Mutating a minibinder against a bacterial COQ10 START domain protein

The target is a bacterial Coenzyme Q-binding protein COQ10 START domain-containing protein.

Target sequence: MGPFFRFFLALPCLLFQYTPPNIPDRRPTMAGASREETYDVPAEKYYAAVTDYNNYTKILPEVQSIHVKNKTETTASIEYTVTIIKSFKYTLKMTQKKPTLVSWDLEDGGLFKKNSGSWTITPVGENQCKVSYNIDLDLKIFAPKSVTNALVAVNLPKMMQQFADHAKTL

Starting minibinder, 65 residues: MTPIEVVEMTQEITRGMRRELRRKIAESSSKADLKDLRKKLDIAEILLAMLKRLRAKLEEMAAQQ

A model of the two together, with the target as the first chain:
């Protein structure tokens, strides 16, 4: 009873306890969810997976369709159709700096007041990369920030691994 | 508060919002207001579905401790 119960209760506290106040070169803390993980794929392949927008329907289970608009070498507008209990659409404007950065902001979205974030992909030698993902979501109706962060955070490990798995196929 | 208790509180708040939105929709005669109110109602329904899934996952994690 004791050690497993303690572990569950400590997870939210550990998240706050492990937000370091003195991380150099980090931007000010964004109000959102984040995760960093190292994968056994080259940075170029992870970047290719993250920018493989038309295959997101295969990578992300709740994405029903993707429509890529106005694609250039460094930008794209990506319209998502997502189904949970209903279908809804939103469009993110992607900014790309190959192979290290993909960032976005909300271009249009019926349910979101804010949807912004980034993938930062740092080479670790020849066959590995460190991937940092962050996202800040606000809905057009009220929800506590801790709840919106939790809704995203519980899925980050699986999502980031799915992109790593996809990257290995490219 | 525990993460499950925060989710439960958010469910109650969102159910209250859903009731208020349904009432406003029933009372409104403005076409523009109805479009906005229906979008917010959809968001509330989606949030409730997501909260149900999150609560179930948190309860599952607690039961496996």
């Amino acid at each position: 009873m004791g050690p497993f119960f303690r572990f569950f209760l400590a997870l939210p506290c550990l998240l706050f306890q492990y937000t370091p106040p003195n991380i150099p070169d980090r931007r000010p803390t964004m109000a959102g969810a984040s995760r960093e993980e190292t994968y056994d794929v080259p940075a170029e392949k992870y970047y290719a997976a993250v920018t493989d927008y038309n295959n997101y329907t295969k990578i992300l289970p709740e994405v029903q369709s993707i429509h890529v608009k106005n694609k250039t070498e460094t930008t794209a507008s990506i319209e998502y159709t997502v189904t949970i209990i209903k279908s809804f659409k939103y469009t993110l404007k992607m900014t790309q700096k190959k192979p290290t950065l993909v960032s976005w902001d909300l271009e249009d979205g019926g349910l979101f007041k804010k949807n912004s974030g980034s993938w930062t992909i740092t080479p670790v030698g020849e066959n590995q990369c460190k991937v940092s993902y962050n996202i800040d979501l606000d809905l057009k109706i009220f929800a506590p920030k801790s709840v919106t962060n939790a809704l995203v955070a519980v899925n980050l490990p699986k999502m980031m691994q799915q992109f790593a798995d996809h990257a290995k196929t490219l | 508060m525990t993460p499950i208790e925060v989710v439960e509180m958010t469910q109650e708040i969102t159910r209250g919002m859903r009731r208020e939105l349904r009432r406003k929709i029933a009372e409104s005669s403005s076409k523009a207001d109805l479009k906005d109110l229906r979008k917010k109602l959809d968001i509330a329904e989606i949030l409730l579905a997501m909260l149900k899934r999150l609560r179930a996952k948190l309860e599952e994690m607690a039961a496996q401790q």

Nothing here has been measured: every structure and every effect on binding is a model's prediction.

Round 1 tries M50F, and the variant is predicted to be a far worse binder than the starting design, our first template. M50, on the binder's second helix, rests against target I84 and L151, while the phenylalanine version has no reliable placement on the target. A rigid ring may not fit where a flexible methionine does.

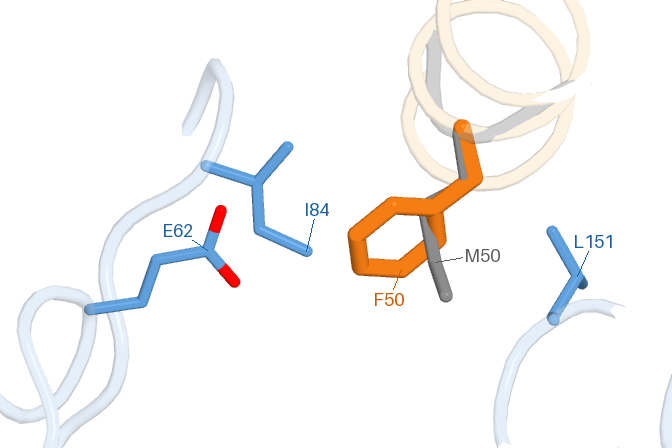
M50F laid onto the template's pose, with the old side chain in gray, the new one in orange and target E62, I84 and L151 in blue. Dashes in these pictures mark polar contacts in a single prediction; the discussion ignores those that don't recur across predictions.

Round 2 alters the binder by D42Y, which loosens its predicted grip. D42, also on helix 2, forms a salt bridge with target K86. Tyrosine instead lies against target K86, F88 and L111 and hydrogen bonds to the backbone of S87, and the binder shifts. The new contacts apparently do not repay the lost charge pair and the added bulk.

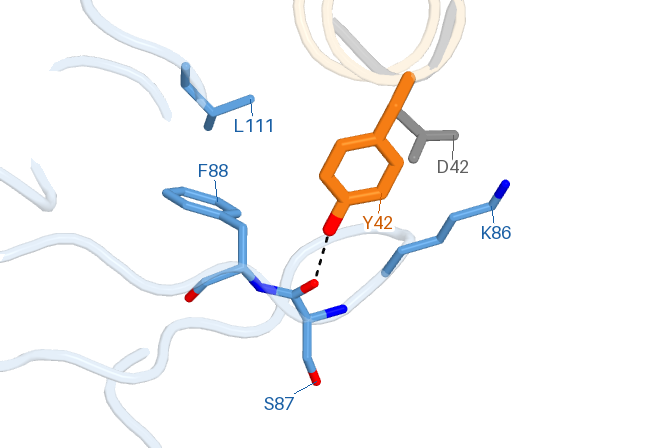
D42Y beside target K86, S87, F88 and L111.

In round 3, E45W is roughly neutral for computed binding. On helix 2, E45 only grazes target I85, whereas tryptophan settles against it. The fuller contact brings no clear benefit, so the template keeps E45.

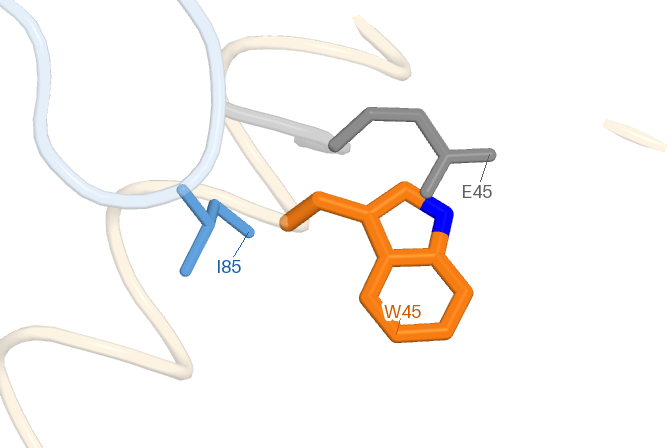
E45W next to target I85.

Round 4's L47Y is expected to leave the binder holding the target less tightly. L47, on helix 2, meets target L139 and I141. Tyrosine keeps both, reaches A143 and hydrogen bonds to the backbone of F142, but the binder moves and its K40 loses target I141. Accommodating the hydroxyl in this greasy patch may cost more than the bond returns.

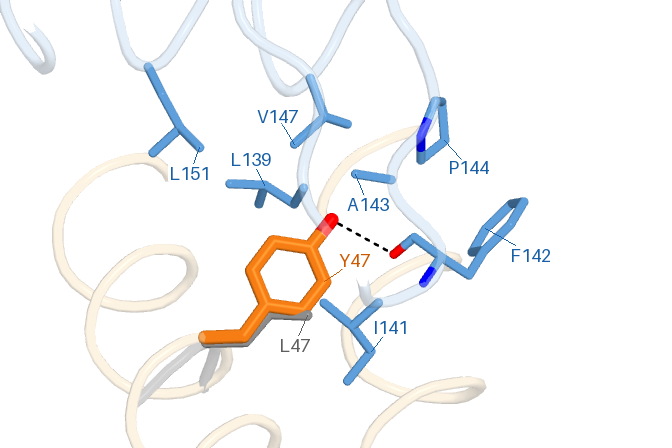
L47Y among target L139, I141, F142 and A143.

Under D42G+A44L+L51Y, in round 5, predicted affinity falls sharply. The mutations remove the salt bridge to target K86 and enlarge two helix 2 residues at the edge of contact, A44 near target I141 and L51 near target V147 and L151. No dependable complex emerges. Glycine could weaken the helix and the larger residues could crowd it, but their effects cannot be separated.

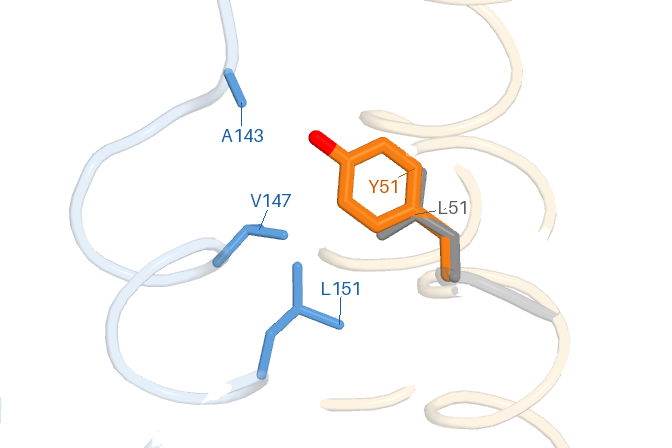
L51Y laid onto the template's pose, near target A143, V147 and L151.

Round 6 tries D42W, giving a much worse binder in the model. The salt bridge to target K86 is again removed, and the binding mode becomes uncertain. Together with D42Y, this suggests that the site prefers a small acidic residue to an aromatic one.

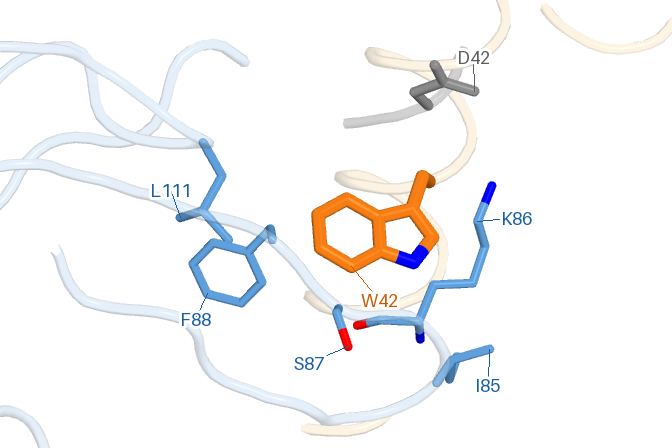
D42W with target I85, K86, S87, F88 and L111.

Round 7 changes the binder by V6E, and its predicted grip tightens. On helix 1, V6 only brushes target S146 and V147. Glutamate is longer and polar, and it hydrogen bonds to S146, a plausible source of the gain. V6E is carried forward into the template.

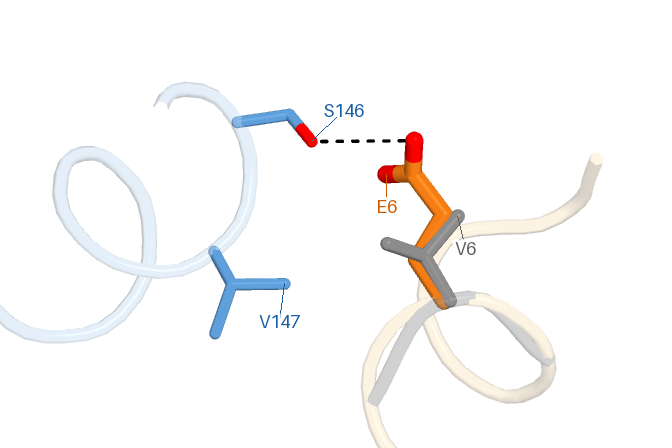
V6E beside target S146 and V147.

In round 8, E6N+E45Y+M61W is detrimental to modelled binding. N6 keeps the hydrogen bond to target S146. In this template E45 forms a salt bridge with target K86, which tyrosine trades for a glancing touch on I85. Near the end of helix 2, position 61 swaps target Y18 for F8, while the binder shifts and its M17 leaves target I141. The lost charges may matter, but neither is tested alone here.

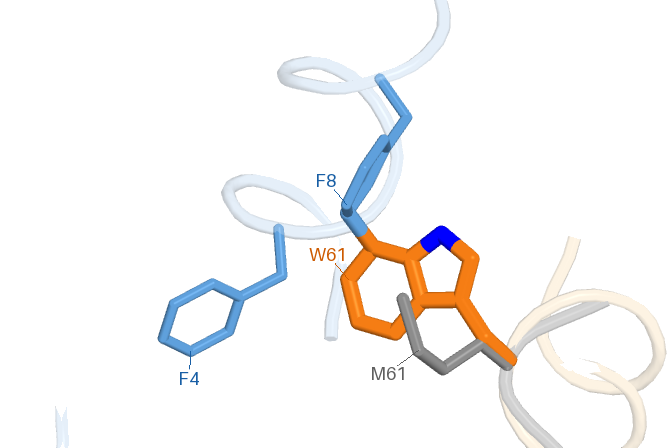
M61W near target F4 and F8.

Round 9's I43V+R53L+M61L, all on helix 2, is predicted to leave the binder less tightly bound. Valine keeps target L111 and I141 and exchanges K140 for L139. R53, by now only skimming target L15 and I84, becomes a leucine against target F4. L61 loses target Y18 and finds no lasting partner. These exchanges do not reveal which mutation is responsible.

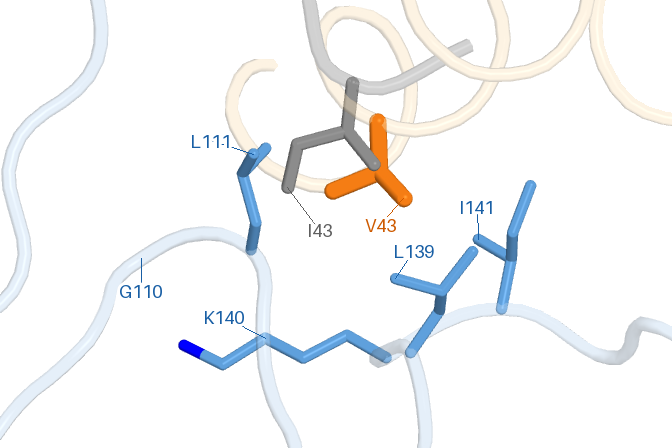
I43V with target L111, L139, K140 and I141.

Under L51P, in round 10, computed affinity drops steeply. L51 hardly reaches target V147 and L151, yet the proline variant cannot be placed with confidence. Proline lacks the backbone NH that helical hydrogen bonding needs, so it probably distorts helix 2, which carries much of the interface.

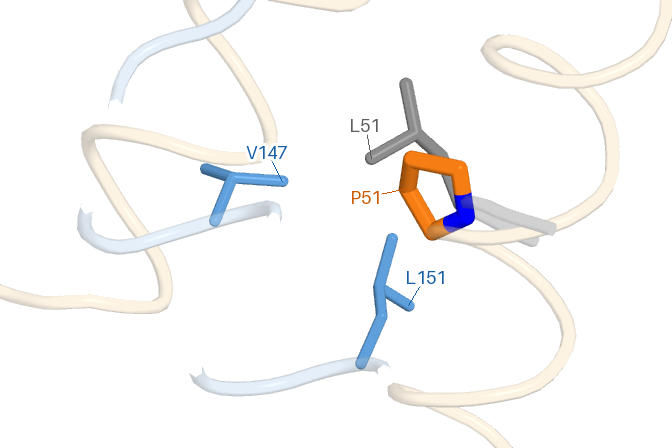
L51P near target V147 and L151.

Round 11 tries I46Y+L51V+K57Y, a worse predicted binder than the template. Along helix 2, Y46 adds target I84 to the existing F88 and L111 contacts, V51 just grazes target V147, and position 57 moves from target F16 to V154. The binder resettles, with D42 gaining target F88 and E45 losing its salt bridge to target K86. The larger rings may force that rearrangement, though no single mutation can be blamed.

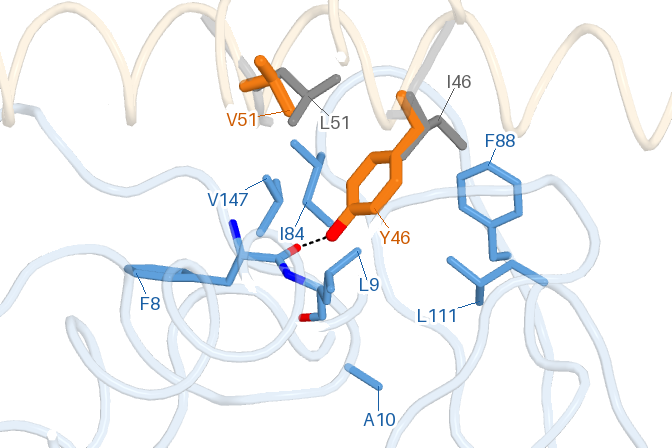
I46Y and L51V with target I84, F88, L111 and V147.

Round 12 alters the binder by M17V, and its modelled grip stays about as it was. M17 reaches from helix 1 to target I141 and F142, while the shorter valine holds neither. The binder shifts and its K57 picks up target V154, which may compensate. The template keeps M17, although its contacts look dispensable.

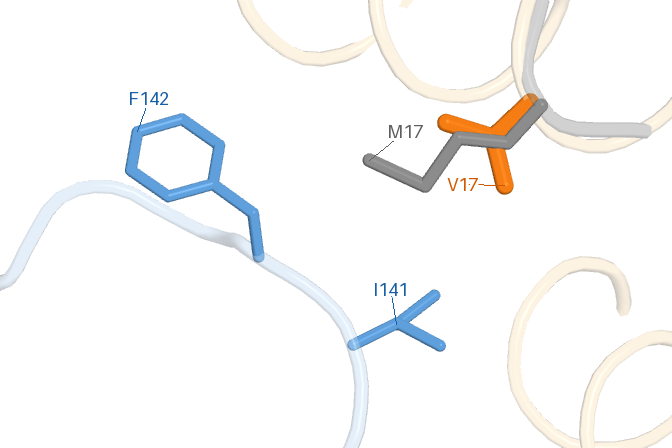
M17V near target I141 and F142.

In round 13, M50I is strongly detrimental to predicted binding. Isoleucine still touches target I84 and L151, but the binder moves: K57 gains target V154, while T10 loses target V147 and M17 loses target F142. These changes hardly explain so large a drop. Since phenylalanine also fares badly, the site may need methionine's unbranched, adaptable shape.

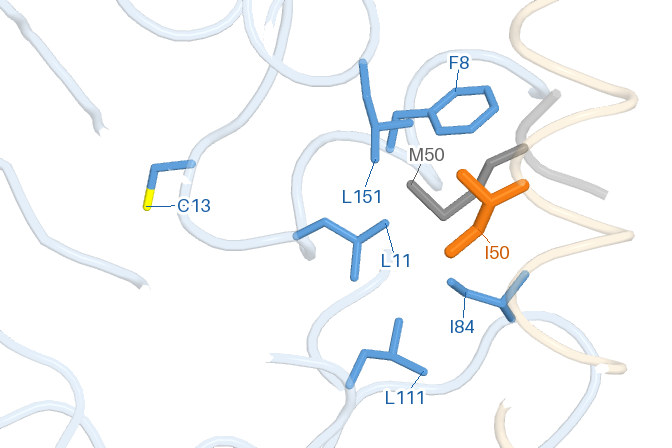
M50I among target F8, I84, L111 and L151.

Round 14's M17Y+M50I+A62E is expected to leave the binder attached less tightly. Y17 keeps target I141 but not F142, I50 meets target L9 as well as I84 and L151, and position 62 has no stable contact either way. In the shifted complex, binder V7 and K57 gain target V147 and V154, respectively. Binder T10 loses target V147, E45 loses its salt bridge, and K39 escapes the like charge of target K140. The loss is milder than with M50I alone, so the other mutations may partly offset it.

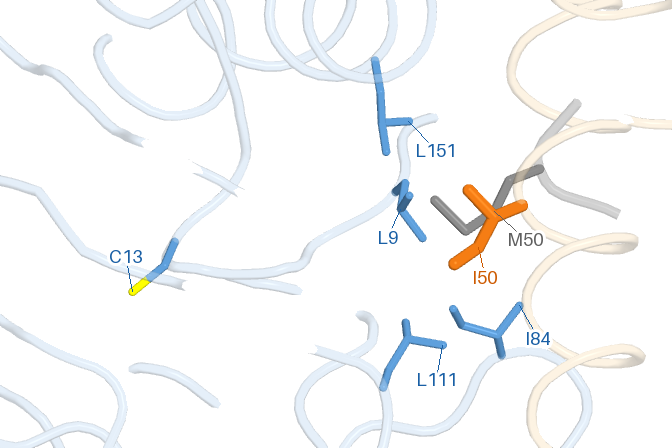
M50I with target L9, C13, I84, L111 and L151.

Under E6V+M17A+M50I, in round 15, predicted affinity moves far downward. The set removes the hydrogen bond to target S146, trims the side chain that reaches target I141 and F142, and leaves no trustworthy bound structure. M50I is very costly alone, and undoing V6E probably adds to the damage.

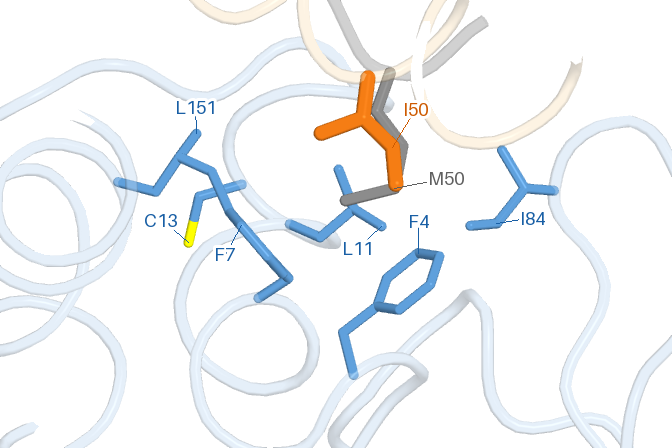
M50I with target F4, F7, I84 and L151.

Round 16 tries I43Q, and the variant is modelled as about as good a binder as the template. I43 lies against target L111, K140 and I141, whereas glutamine keeps L111 and hydrogen bonds to the backbone of G110. As the binder shifts, K57 gains target V154, M17 loses target F142 and L47 loses target L139. Gains and losses seem to cancel, and the template is unchanged.

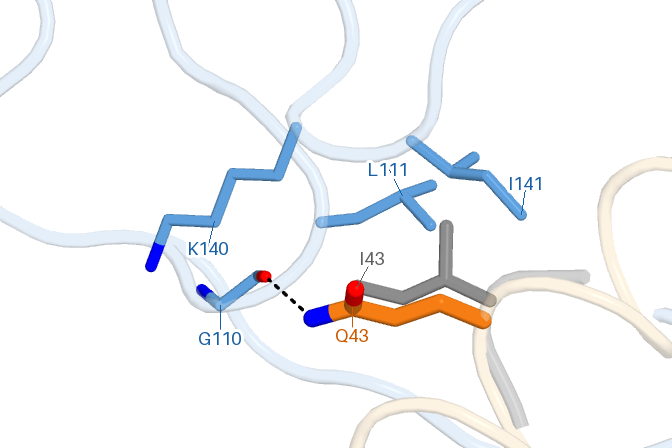
I43Q beside target G110, L111, K140 and I141.

Round 17 alters the binder by P3L+I43Y+L47F, tightening its predicted grip. At the start of helix 1, where P3 has no lasting contact, leucine meets target S146 and A150. Y43 hydrogen bonds to the backbone of target G110, as glutamine does, and lies against G110 and L111. F47 keeps target L139 and I141 and adds A143, as tyrosine does, but has no hydroxyl to accommodate.

Elsewhere, binder V7 takes over target V147 from T10, M50 gains target F88 and L111, M17 loses target F142, and K39 moves clear of target K140. Broader hydrophobic packing is a likely explanation, but the credit belongs to the three mutations together, and all enter the template.

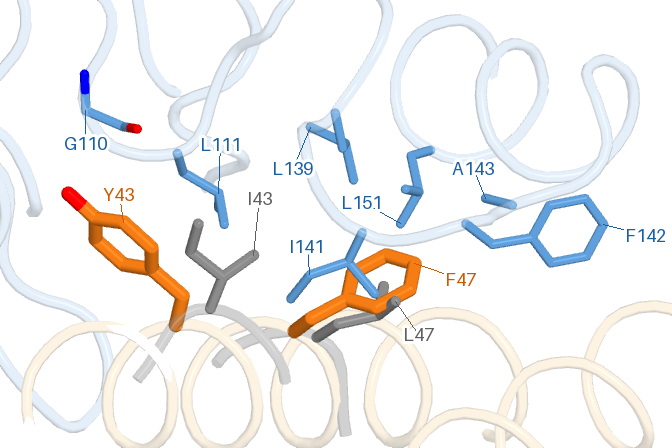
I43Y and L47F with target G110, L111, L139, I141 and A143.

The best design overall is P3L+V6E+I43Y+L47F, which has a confidently modelled interface and is predicted to bind far better than the start.

Final sequence: MTLIEEVEMTQEITRGMRRELRRKIAESSSKADLKDLRKKLDYAEIFLAMLKRLRAKLEEMAAQQ

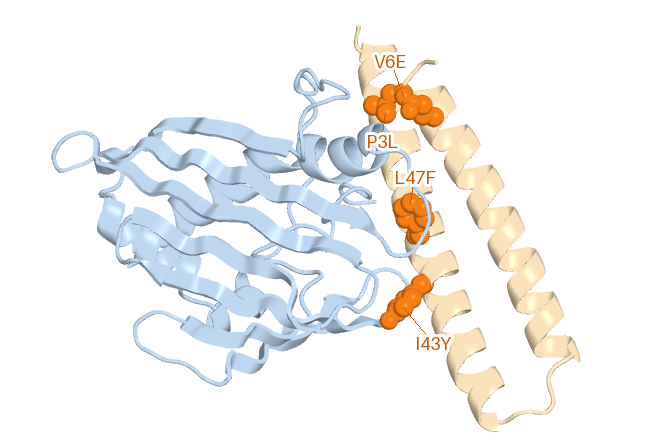
The whole final complex, with the target in pale blue, the binder in pale orange and the side chains changed by P3L+V6E+I43Y+L47F as orange spheres.

For this target, the predictions favor a hydrophobic face on helix 2, centred on a flexible methionine at position 50 against target F8, I84, F88 and L111. Around it, binder I46 meets target K86 and F88, A49 meets target I85, and L54 meets target A150, L151 and V154, although positions 49 and 54 are never varied. As a set, the predictions also favor phenylalanine at 47 against target L139, I141 and A143, tyrosine at 43 bonded to the backbone of target G110, and leucine at 3 by target S146 and A150. Two acidic residues complete the picture: aspartate at 42 to pair with target K86, and glutamate at 6 to hydrogen bond with target S146.

The modelled interface tolerates valine at 17, glutamine at 43 and, in the starting design, tryptophan at 45. The predictions argue against a ring or a branched side chain at 50, an aromatic at 42, tyrosine at 47 and proline within helix 2. They favor side chains that suit the shape and charge of their site over ones that simply touch more of the target.